# A nanobody against the helical face of KaiB

The binder covered a mostly helical surface of the circadian clock protein KaiB from Persicimonas caeni, where charged and nonpolar side chains lay close together. It was a 122-residue nanobody (VHH), numbered here sequentially along the chain, as is the target. All structures and binding effects described were computed, and none was measured.

Target sequence, possibly a single domain of the protein: MSVNVNSASDVSTSSKNLHVAGDTPAGTRPMNKPSDQTLQLRLYVAPNSRASTLARRNLETALDILQPHEADVEVVDVTEHPRRAARDGALVTPLLVRVQPEPRRKVGGTLEDQKSLLAVLSGLS

Starting nanobody: QVQLVESGGGLVQAGGSLRLSCAASGRISSNSAVGWFRQAPGKERDIVAAIALRDGTTYYADSVKGRFTISRDNAKNTVYLQMNSLKPEDTAVYYCNARHRDLEYGIVIPSWGQGTQVTVSS

Backbone model:
Amino acid sequence: MSVNVNSASDVSTSSKNLHVAGDTPAGTRPMNKPSDQTLQLRLYVAPNSRASTLARRNLETALDILQPHEADVEVVDVTEHPRRAARDGALVTPLLVRVQPEPRRKVGGTLEDQKSLLAVLSGLS
Amino acid sequence: QVQLVESGGGLVQAGGSLRLSCAASGRISSNSAVGWFRQAPGKERDIVAAIALRDGTTYYADSVKGRFTISRDNAKNTVYLQMNSLKPEDTAVYYCNARHRDLEYGIVIPSWGQGTQVTVSS
């Protein structure tokens, strides 16, 4: 468990956040388009931080541009969830973690490079 | 409440051009992004291009890069999609929509409009 294990699988309950299950079980195949991909994100932030505020705003802008069909987006306050932040390597905030699609990606800082951010969110990086 | 209306579609030969307009009834918040989407029969609605109003950042689907250009005219509250080098596979109903997602308070999405038909004959 401690060797190579990420703790990404410990979320068993439906997040109930913005994720909408859109596909019917019959005929569902692996996603081929960015808008059809299941997108799972965590944004680690600190309270009262300008950098975290900018990262949140830039992530919102990128999601508004892509309008992904199925997206599970969670904002995690590192002061409220320090062990969780440590498991994802959020030693410096803000940190965006793309949990899905694989492979896992991490992008630190204010996320101001929108071209790079859009590539990560669309699964191309 | 701002309403967005699509126009400028039509029938055009392959290789031709069209300019679509997305006219807003009033000022769109600078925190919003405006996107063009298209839906061919039997297909899901796909993003084509988008522009973030805060800083002018643009996005293009790979299938249209180099051929389509999104732009805005804030004085007219209008976003345009210039479509060049049109191909039969660009045939679809084109929609525009504005979105502002607040990760803490949720998302506001206007209802989809009627769209504008673009038909590209070979």

The covered surface ran along the target's helix from Arg56 to Leu66 and on to Gln67 in a loop, flanked by Val73 and Val75 on a strand and by helical Gln114 and Leu118. The binder's CDR3 lay along the main helix, while CDR1 and CDR2 met around the target's Ile65. Each trial made one substitution in the baseline, the best design up to that point.

## 1. Tyr105Glu

Tyr105Glu in CDR3 was predicted to be advantageous. Neither side chain made steady contact with the target, but the pose shifted and the binder's Asn97 gained a hydrogen bond to the target's Gln67. The benefit was therefore probably indirect, perhaps arising from how the loop settled. Glu105 joined the baseline.

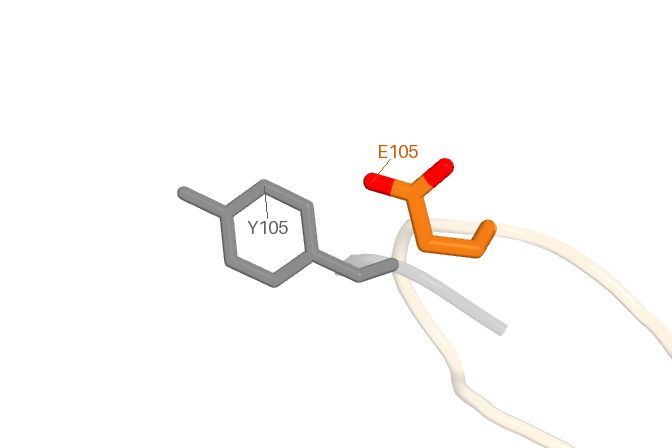
Tyr105Glu, with the old side chain gray and the new one orange; target residues, blue in these close-ups, are too distant to appear here. Here and below, any dashes link polar atoms that lie close in one sampled model; the text goes by what most predictions agree on, which may be fewer bonds.

## 2. Ala52Gly

Ala52Gly in CDR2 brought a large predicted loss. Alanine had rested against the target's Ile65, and with glycine no reliable pose was found. Removing the methyl group may have cost a close nonpolar contact while also loosening the backbone.

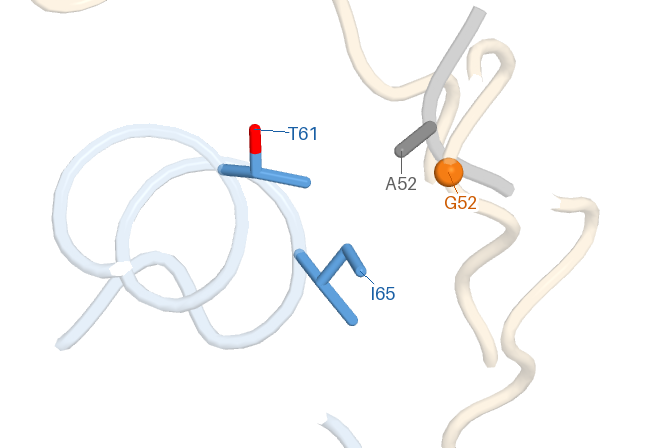
Ala52Gly beside the target's Thr61 and Ile65.

## 3. Ala50His

Ala50His, also in CDR2, ranked far lower than the baseline. This alanine, too, had lain against the target's Ile65, and the variant could not be placed with confidence. An imidazole ring was probably too large for the space the methyl group had filled.

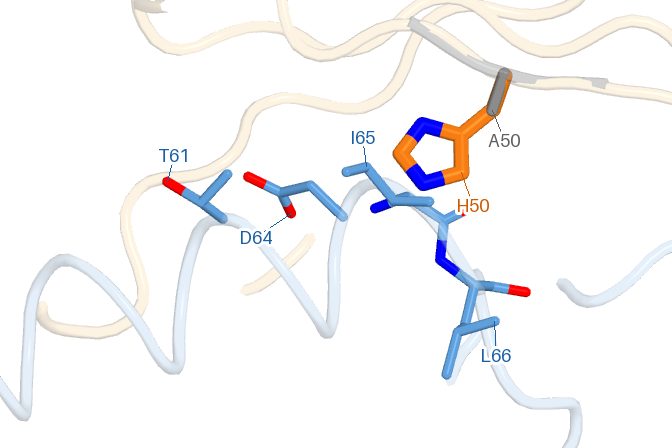
Ala50His laid onto the earlier pose, with the target's Thr61, Asp64, Ile65 and Leu66.

## 4. His100Lys

His100Lys in CDR3 was predicted to diminish binding sharply. Histidine had only grazed the target's Asp64, yet the lysine variant had no dependable pose. So light a contact does not explain the loss, although the ring may have helped shape the loop. A positive charge near an acidic residue was not enough.

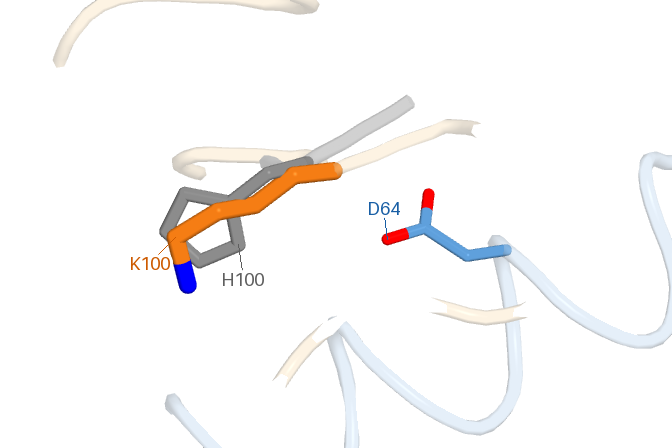
His100Lys near the target's Asp64.

## 5. Arg99Met

Arg99Met in CDR3 was predicted to be severely damaging. Arginine had lain along the target's Gln67, whereas methionine left the complex without a convincing arrangement. Methionine keeps a long, flexible chain but lacks the charge and hydrogen-bond donors, which suggests that the polar tip mattered.

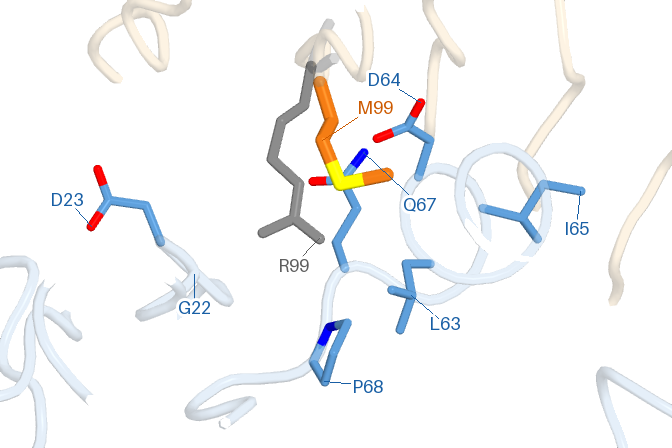
Arg99Met laid onto the earlier pose, among target residues including Asp23, Asp64 and Gln67.

## 6. Ala50Phe

Ala50Phe in CDR2 was expected to reduce affinity greatly. Alanine's contact with the target's Ile65 gave way to an uncertain pose. Since a nonpolar ring fared as poorly as histidine, size was the likelier obstacle than polarity.

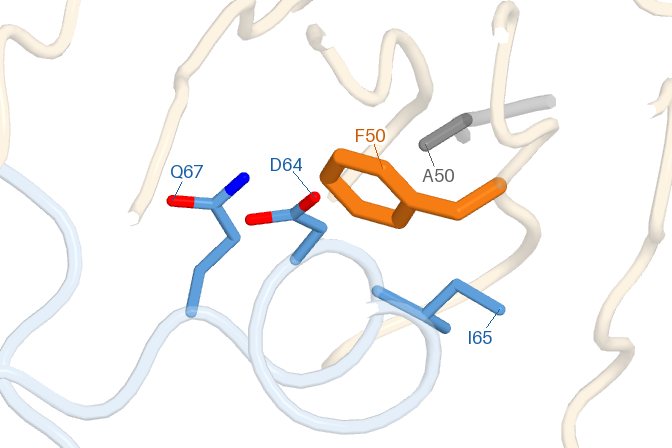
Ala50Phe with the target's Asp64, Ile65 and Gln67.

## 7. Ala52Asn

With Ala52Asn, the design ranked far lower. The CDR2 alanine had touched the target's Ile65, and no trustworthy pose emerged for asparagine, whose larger, polar amide would be a poor partner for that side chain. Taken with the glycine result, this suggested a close fit for a methyl group.

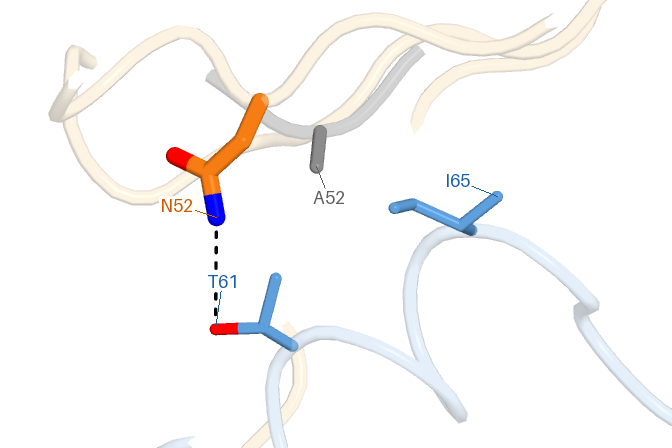
Ala52Asn beside the target's Thr61 and Ile65.

## 8. Leu103Tyr

A large predicted loss followed Leu103Tyr in CDR3. Leucine had nestled among the target's Arg56, Leu59, Glu60, Val73 and Val75, with its backbone hydrogen-bonded to Glu60. The tyrosine variant could not be positioned reliably, plausibly because a long, rigid ring did not fit this largely nonpolar hollow between helix and strand.

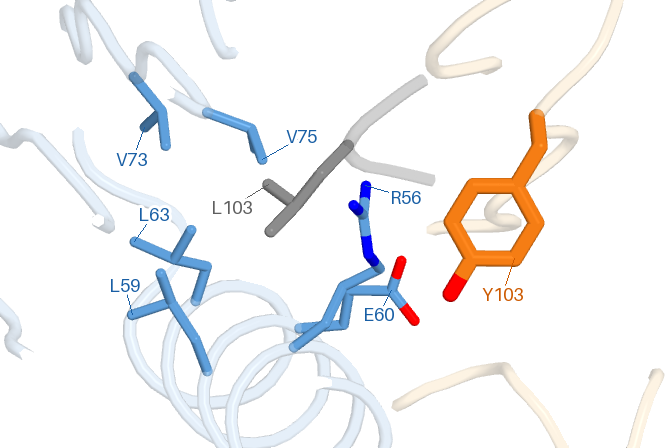
Leu103Tyr laid onto the earlier pose, with the target's Arg56, Leu59, Glu60, Leu63, Val73 and Val75.

## 9. Pro110Asp

Pro110Asp in CDR3 was predicted to boost binding. Neither residue touched the target consistently, but the pose shifted, and the binder's Arg99 gained contact with the target's Asp64 and a hydrogen bond to its Gln67. Releasing proline's backbone constraint, or adding a charge, may have helped the loop present that arginine. Asp110 was carried forward alongside Glu105.

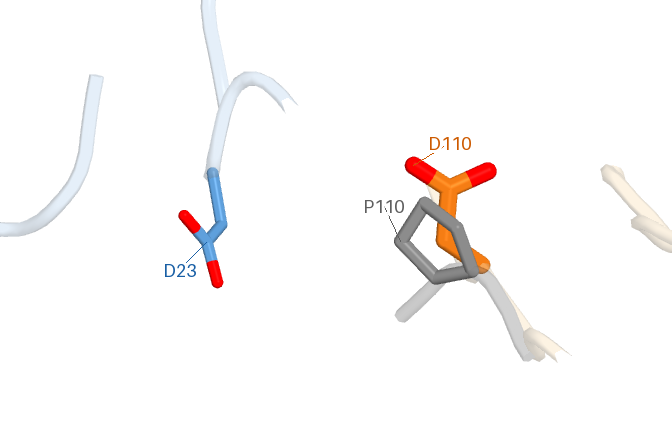
Pro110Asp with the target's Asp23.

## 10. Asn97Leu

Asn97Leu, at the base of CDR3, was predicted to be highly damaging. Asparagine had formed a hydrogen bond with the target's Gln67, and the leucine variant lacked a well-defined pose. Leucine is similar in size but cannot make that side-chain bond, so this spot appeared to need a polar partner.

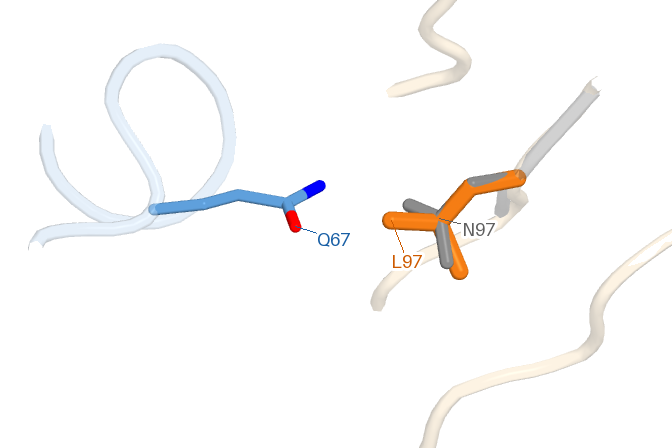
Asn97Leu laid onto the earlier pose, beside the target's Gln67.

## 11. Asp55Arg

Asp55Arg in CDR2 gave a predicted gain. Aspartate had made no lasting target contact, whereas arginine, in a different pose, formed a hydrogen bond to the backbone of the target's Glu112. Its length and hydrogen-bond donors probably let it reach a loop that aspartate could not, though the new pose may also have contributed. Arg55 entered the baseline with Glu105 and Asp110.

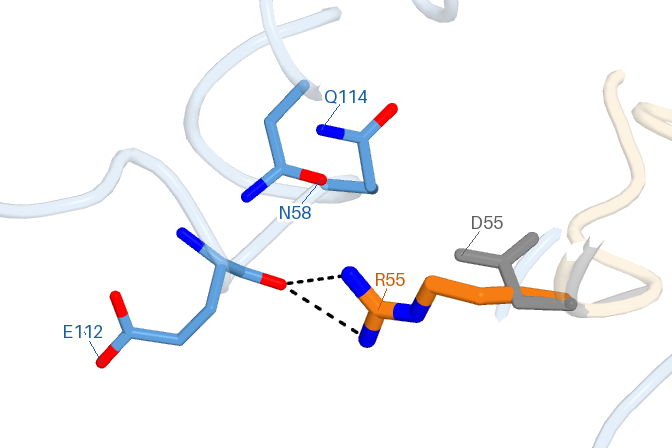
Asp55Arg, with the old binder laid onto the new pose, near the target's Asn58, Glu112 and Gln114.

## 12. Leu103Arg

Leu103Arg in CDR3 ranked far below the new baseline. Leucine had contacted the target's Arg56, Leu59, Glu60 and Val75 and kept its backbone bond to Glu60, but arginine yielded no credible pose. Like tyrosine, it was probably too large, and it would also have brought a charge into nonpolar surroundings.

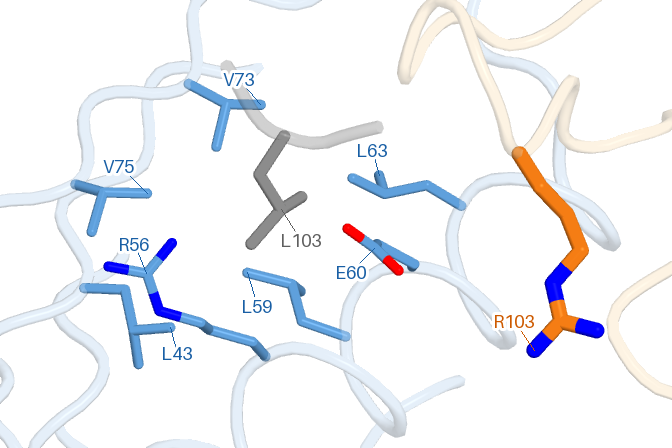
Leu103Arg laid onto the earlier pose, among target residues including Arg56, Leu59, Glu60 and Val75.

## 13. Asp102Phe

Asp102Phe in CDR3 was expected to reduce affinity. Aspartate had sat near the like charge of the target's Glu60, and phenylalanine only brushed that residue. As the pose shifted, the binder's Arg99 gained contact with the target's Asp64, and its Arg101 with Glu60 and Asp64. However, the binder's His100 lost the hydrogen bond to Asp64 that it made in this baseline, which may have outweighed any relief of repulsion.

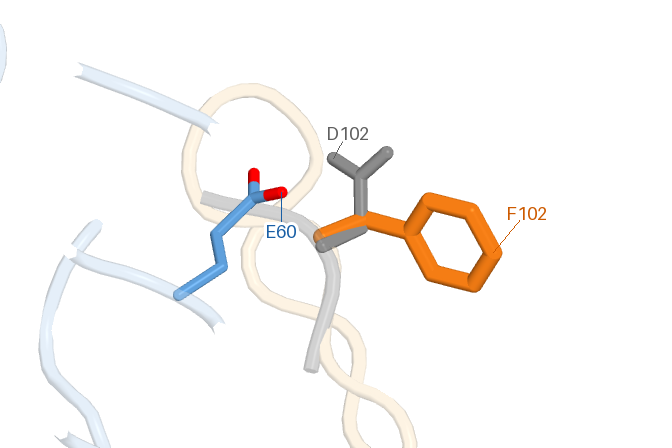
Asp102Phe, with the old binder laid onto the new pose, beside the target's Glu60.

## 14. Arg54Glu

Arg54Glu in CDR2 ranked lower. Arginine had lain against the target's Arg57 despite their shared charge, and glutamate turned this pairing into a salt bridge. Yet the pose shifted, with the same gains for the binder's Arg99 and Arg101 as in the previous trial and the same loss of the bond from its His100 to the target's Asp64. The salt bridge apparently did not compensate for the rearrangement.

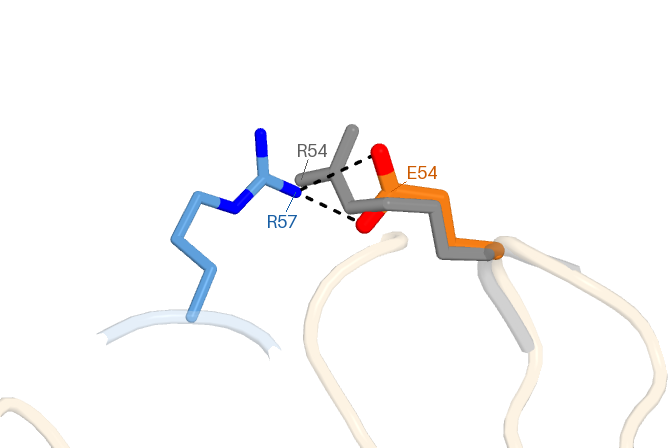
Arg54Glu, with the old binder laid onto the new pose, beside the target's Arg57.

## 15. Thr57Ile

Thr57Ile in CDR2 was predicted to be tolerated, ranking about level with the baseline. Threonine had touched the target's Ile65 and Gln114, while isoleucine, in a shifted pose, touched only Gln114. Both side chains are beta-branched, and the hydroxyl seemed dispensable. The baseline kept threonine.

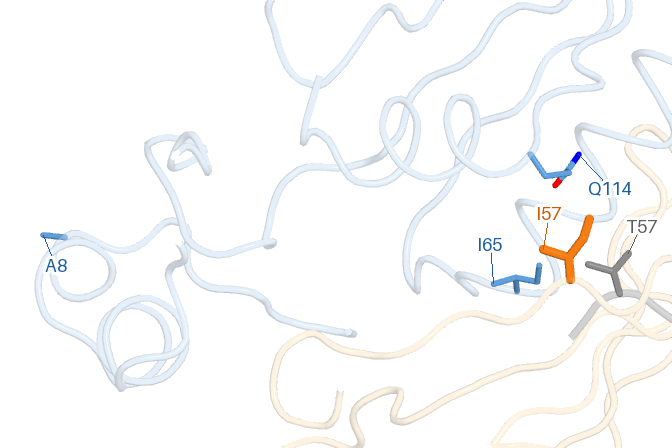
Thr57Ile with the target's Ala8, Ile65 and Gln114.

## 16. Ile107Tyr

Ile107Tyr in CDR3 was predicted to diminish binding. Isoleucine had no regular target contact, and tyrosine merely skimmed the target's Thr13. In the shifted pose, the binder's Arg99 met the target's Asp64, while its Arg101 met Glu60 and formed a salt bridge with Asp64. The binder's Arg54 left the target's Arg57, and its His100 lost the bond to Asp64, so the cost probably arose away from the substitution itself.

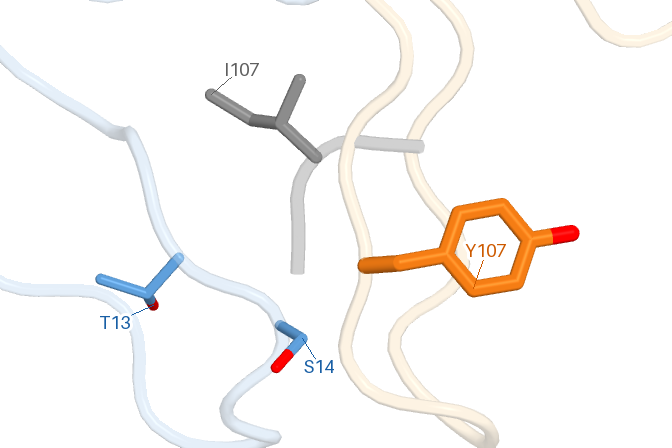
Ile107Tyr, with the old binder laid onto the new pose, near the target's Thr13 and Ser14.

## 17. Leu103Phe

Leu103Phe in CDR3 produced a large predicted loss. Phenylalanine kept leucine's contacts, including the backbone bond to the target's Glu60, and also reached its Leu63 and Val73. The pose shifted, giving the binder's Arg99 and Arg101 extra contacts with the helix's acidic residues, but separating its Arg54 from the target's Arg57 and breaking the bond from its His100 to Asp64. Even a purely nonpolar ring seemed too bulky to sit here without displacing the binder.

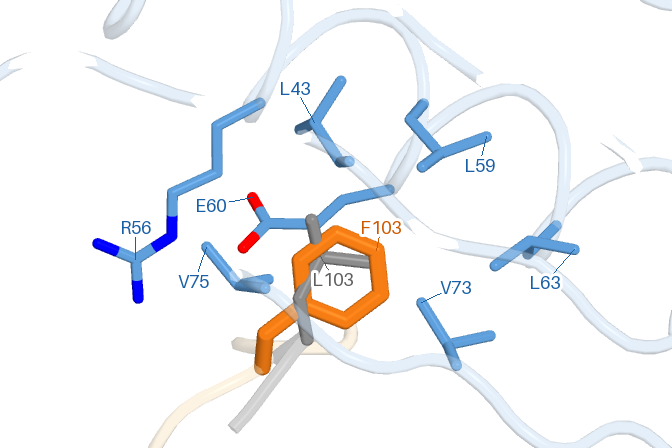
Leu103Phe among the target's Leu43, Arg56, Leu59, Glu60, Leu63, Val73 and Val75.

## 18. Leu103Tyr

Leu103Tyr, now made in the baseline carrying Arg55, Glu105 and Asp110, again ranked far lower. Leucine's fit against the target's Arg56, Leu59, Glu60 and Val75 was replaced by an unresolved pose. The substitutions adopted since trial 8 had apparently made no room for the ring.

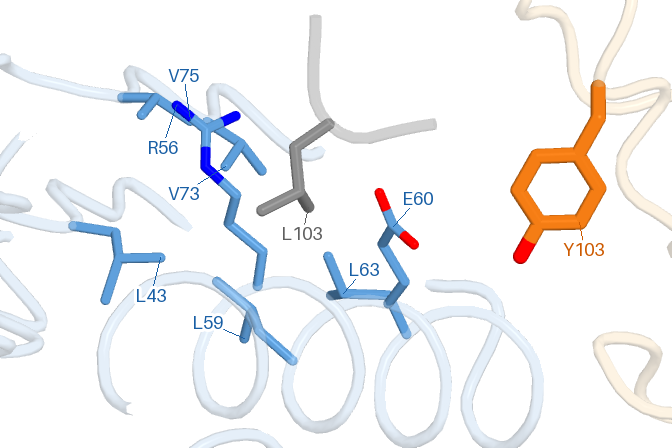
Leu103Tyr laid onto the earlier pose, among target residues including Leu43, Leu59, Glu60 and Val75.

## The best design

The best design was Asp55Arg/Tyr105Glu/Pro110Asp, reached in trial 11. It ranked far higher than the starting nanobody, and its predicted interface was confident.

Its sequence: QVQLVESGGGLVQAGGSLRLSCAASGRISSNSAVGWFRQAPGKERDIVAAIALRRGTTYYADSVKGRFTISRDNAKNTVYLQMNSLKPEDTAVYYCNARHRDLEEGIVIDSWGQGTQVTVSS

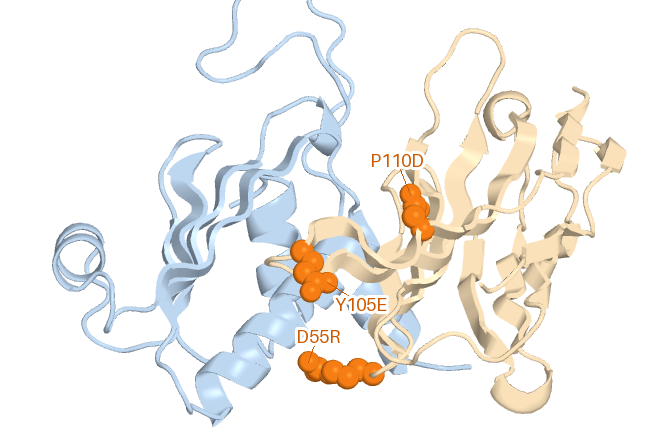
The whole final complex, with the target pale blue, the binder pale orange and the side chains of Asp55Arg/Tyr105Glu/Pro110Asp as orange spheres.

## What this target wants from a binder

The predictions favored a close fit at two nonpolar sites. The target's Ile65 was best met by alanines at binder positions 50 and 52, with the binder's Ala33, Thr57 and Tyr59 around them. The hollow by the target's Leu59 and Val75 preferred leucine at binder position 103 to every larger residue tried.

At the end of the helix, they favored polar partners: the binder's Asn97 and Arg99 for the target's Gln67, and its His100 for Asp64. That histidine bond was lost in every lower-ranked variant of the best design that kept a pose, making it a useful warning sign, though not a proven cause. At the edge, arginine at binder position 55 was favored for reaching the backbone of the target's Glu112. The model also showed salt bridges from the binder's Glu104 and Glu44 to the target's Arg56 and Lys33, respectively, but neither was tested.

Acidic residues at binder positions 105 and 110 were predicted to help without steady target contact, so CDR3 positions outside the interface deserve attention. The predictions argued against rings at binder positions 50 and 103, shrinking or enlarging its Ala52, and nonpolar replacements at 97 and 99. They also cautioned against judging by local contacts alone, since the substitutions that removed like-charge pairs at binder positions 54 and 102 both ranked lower.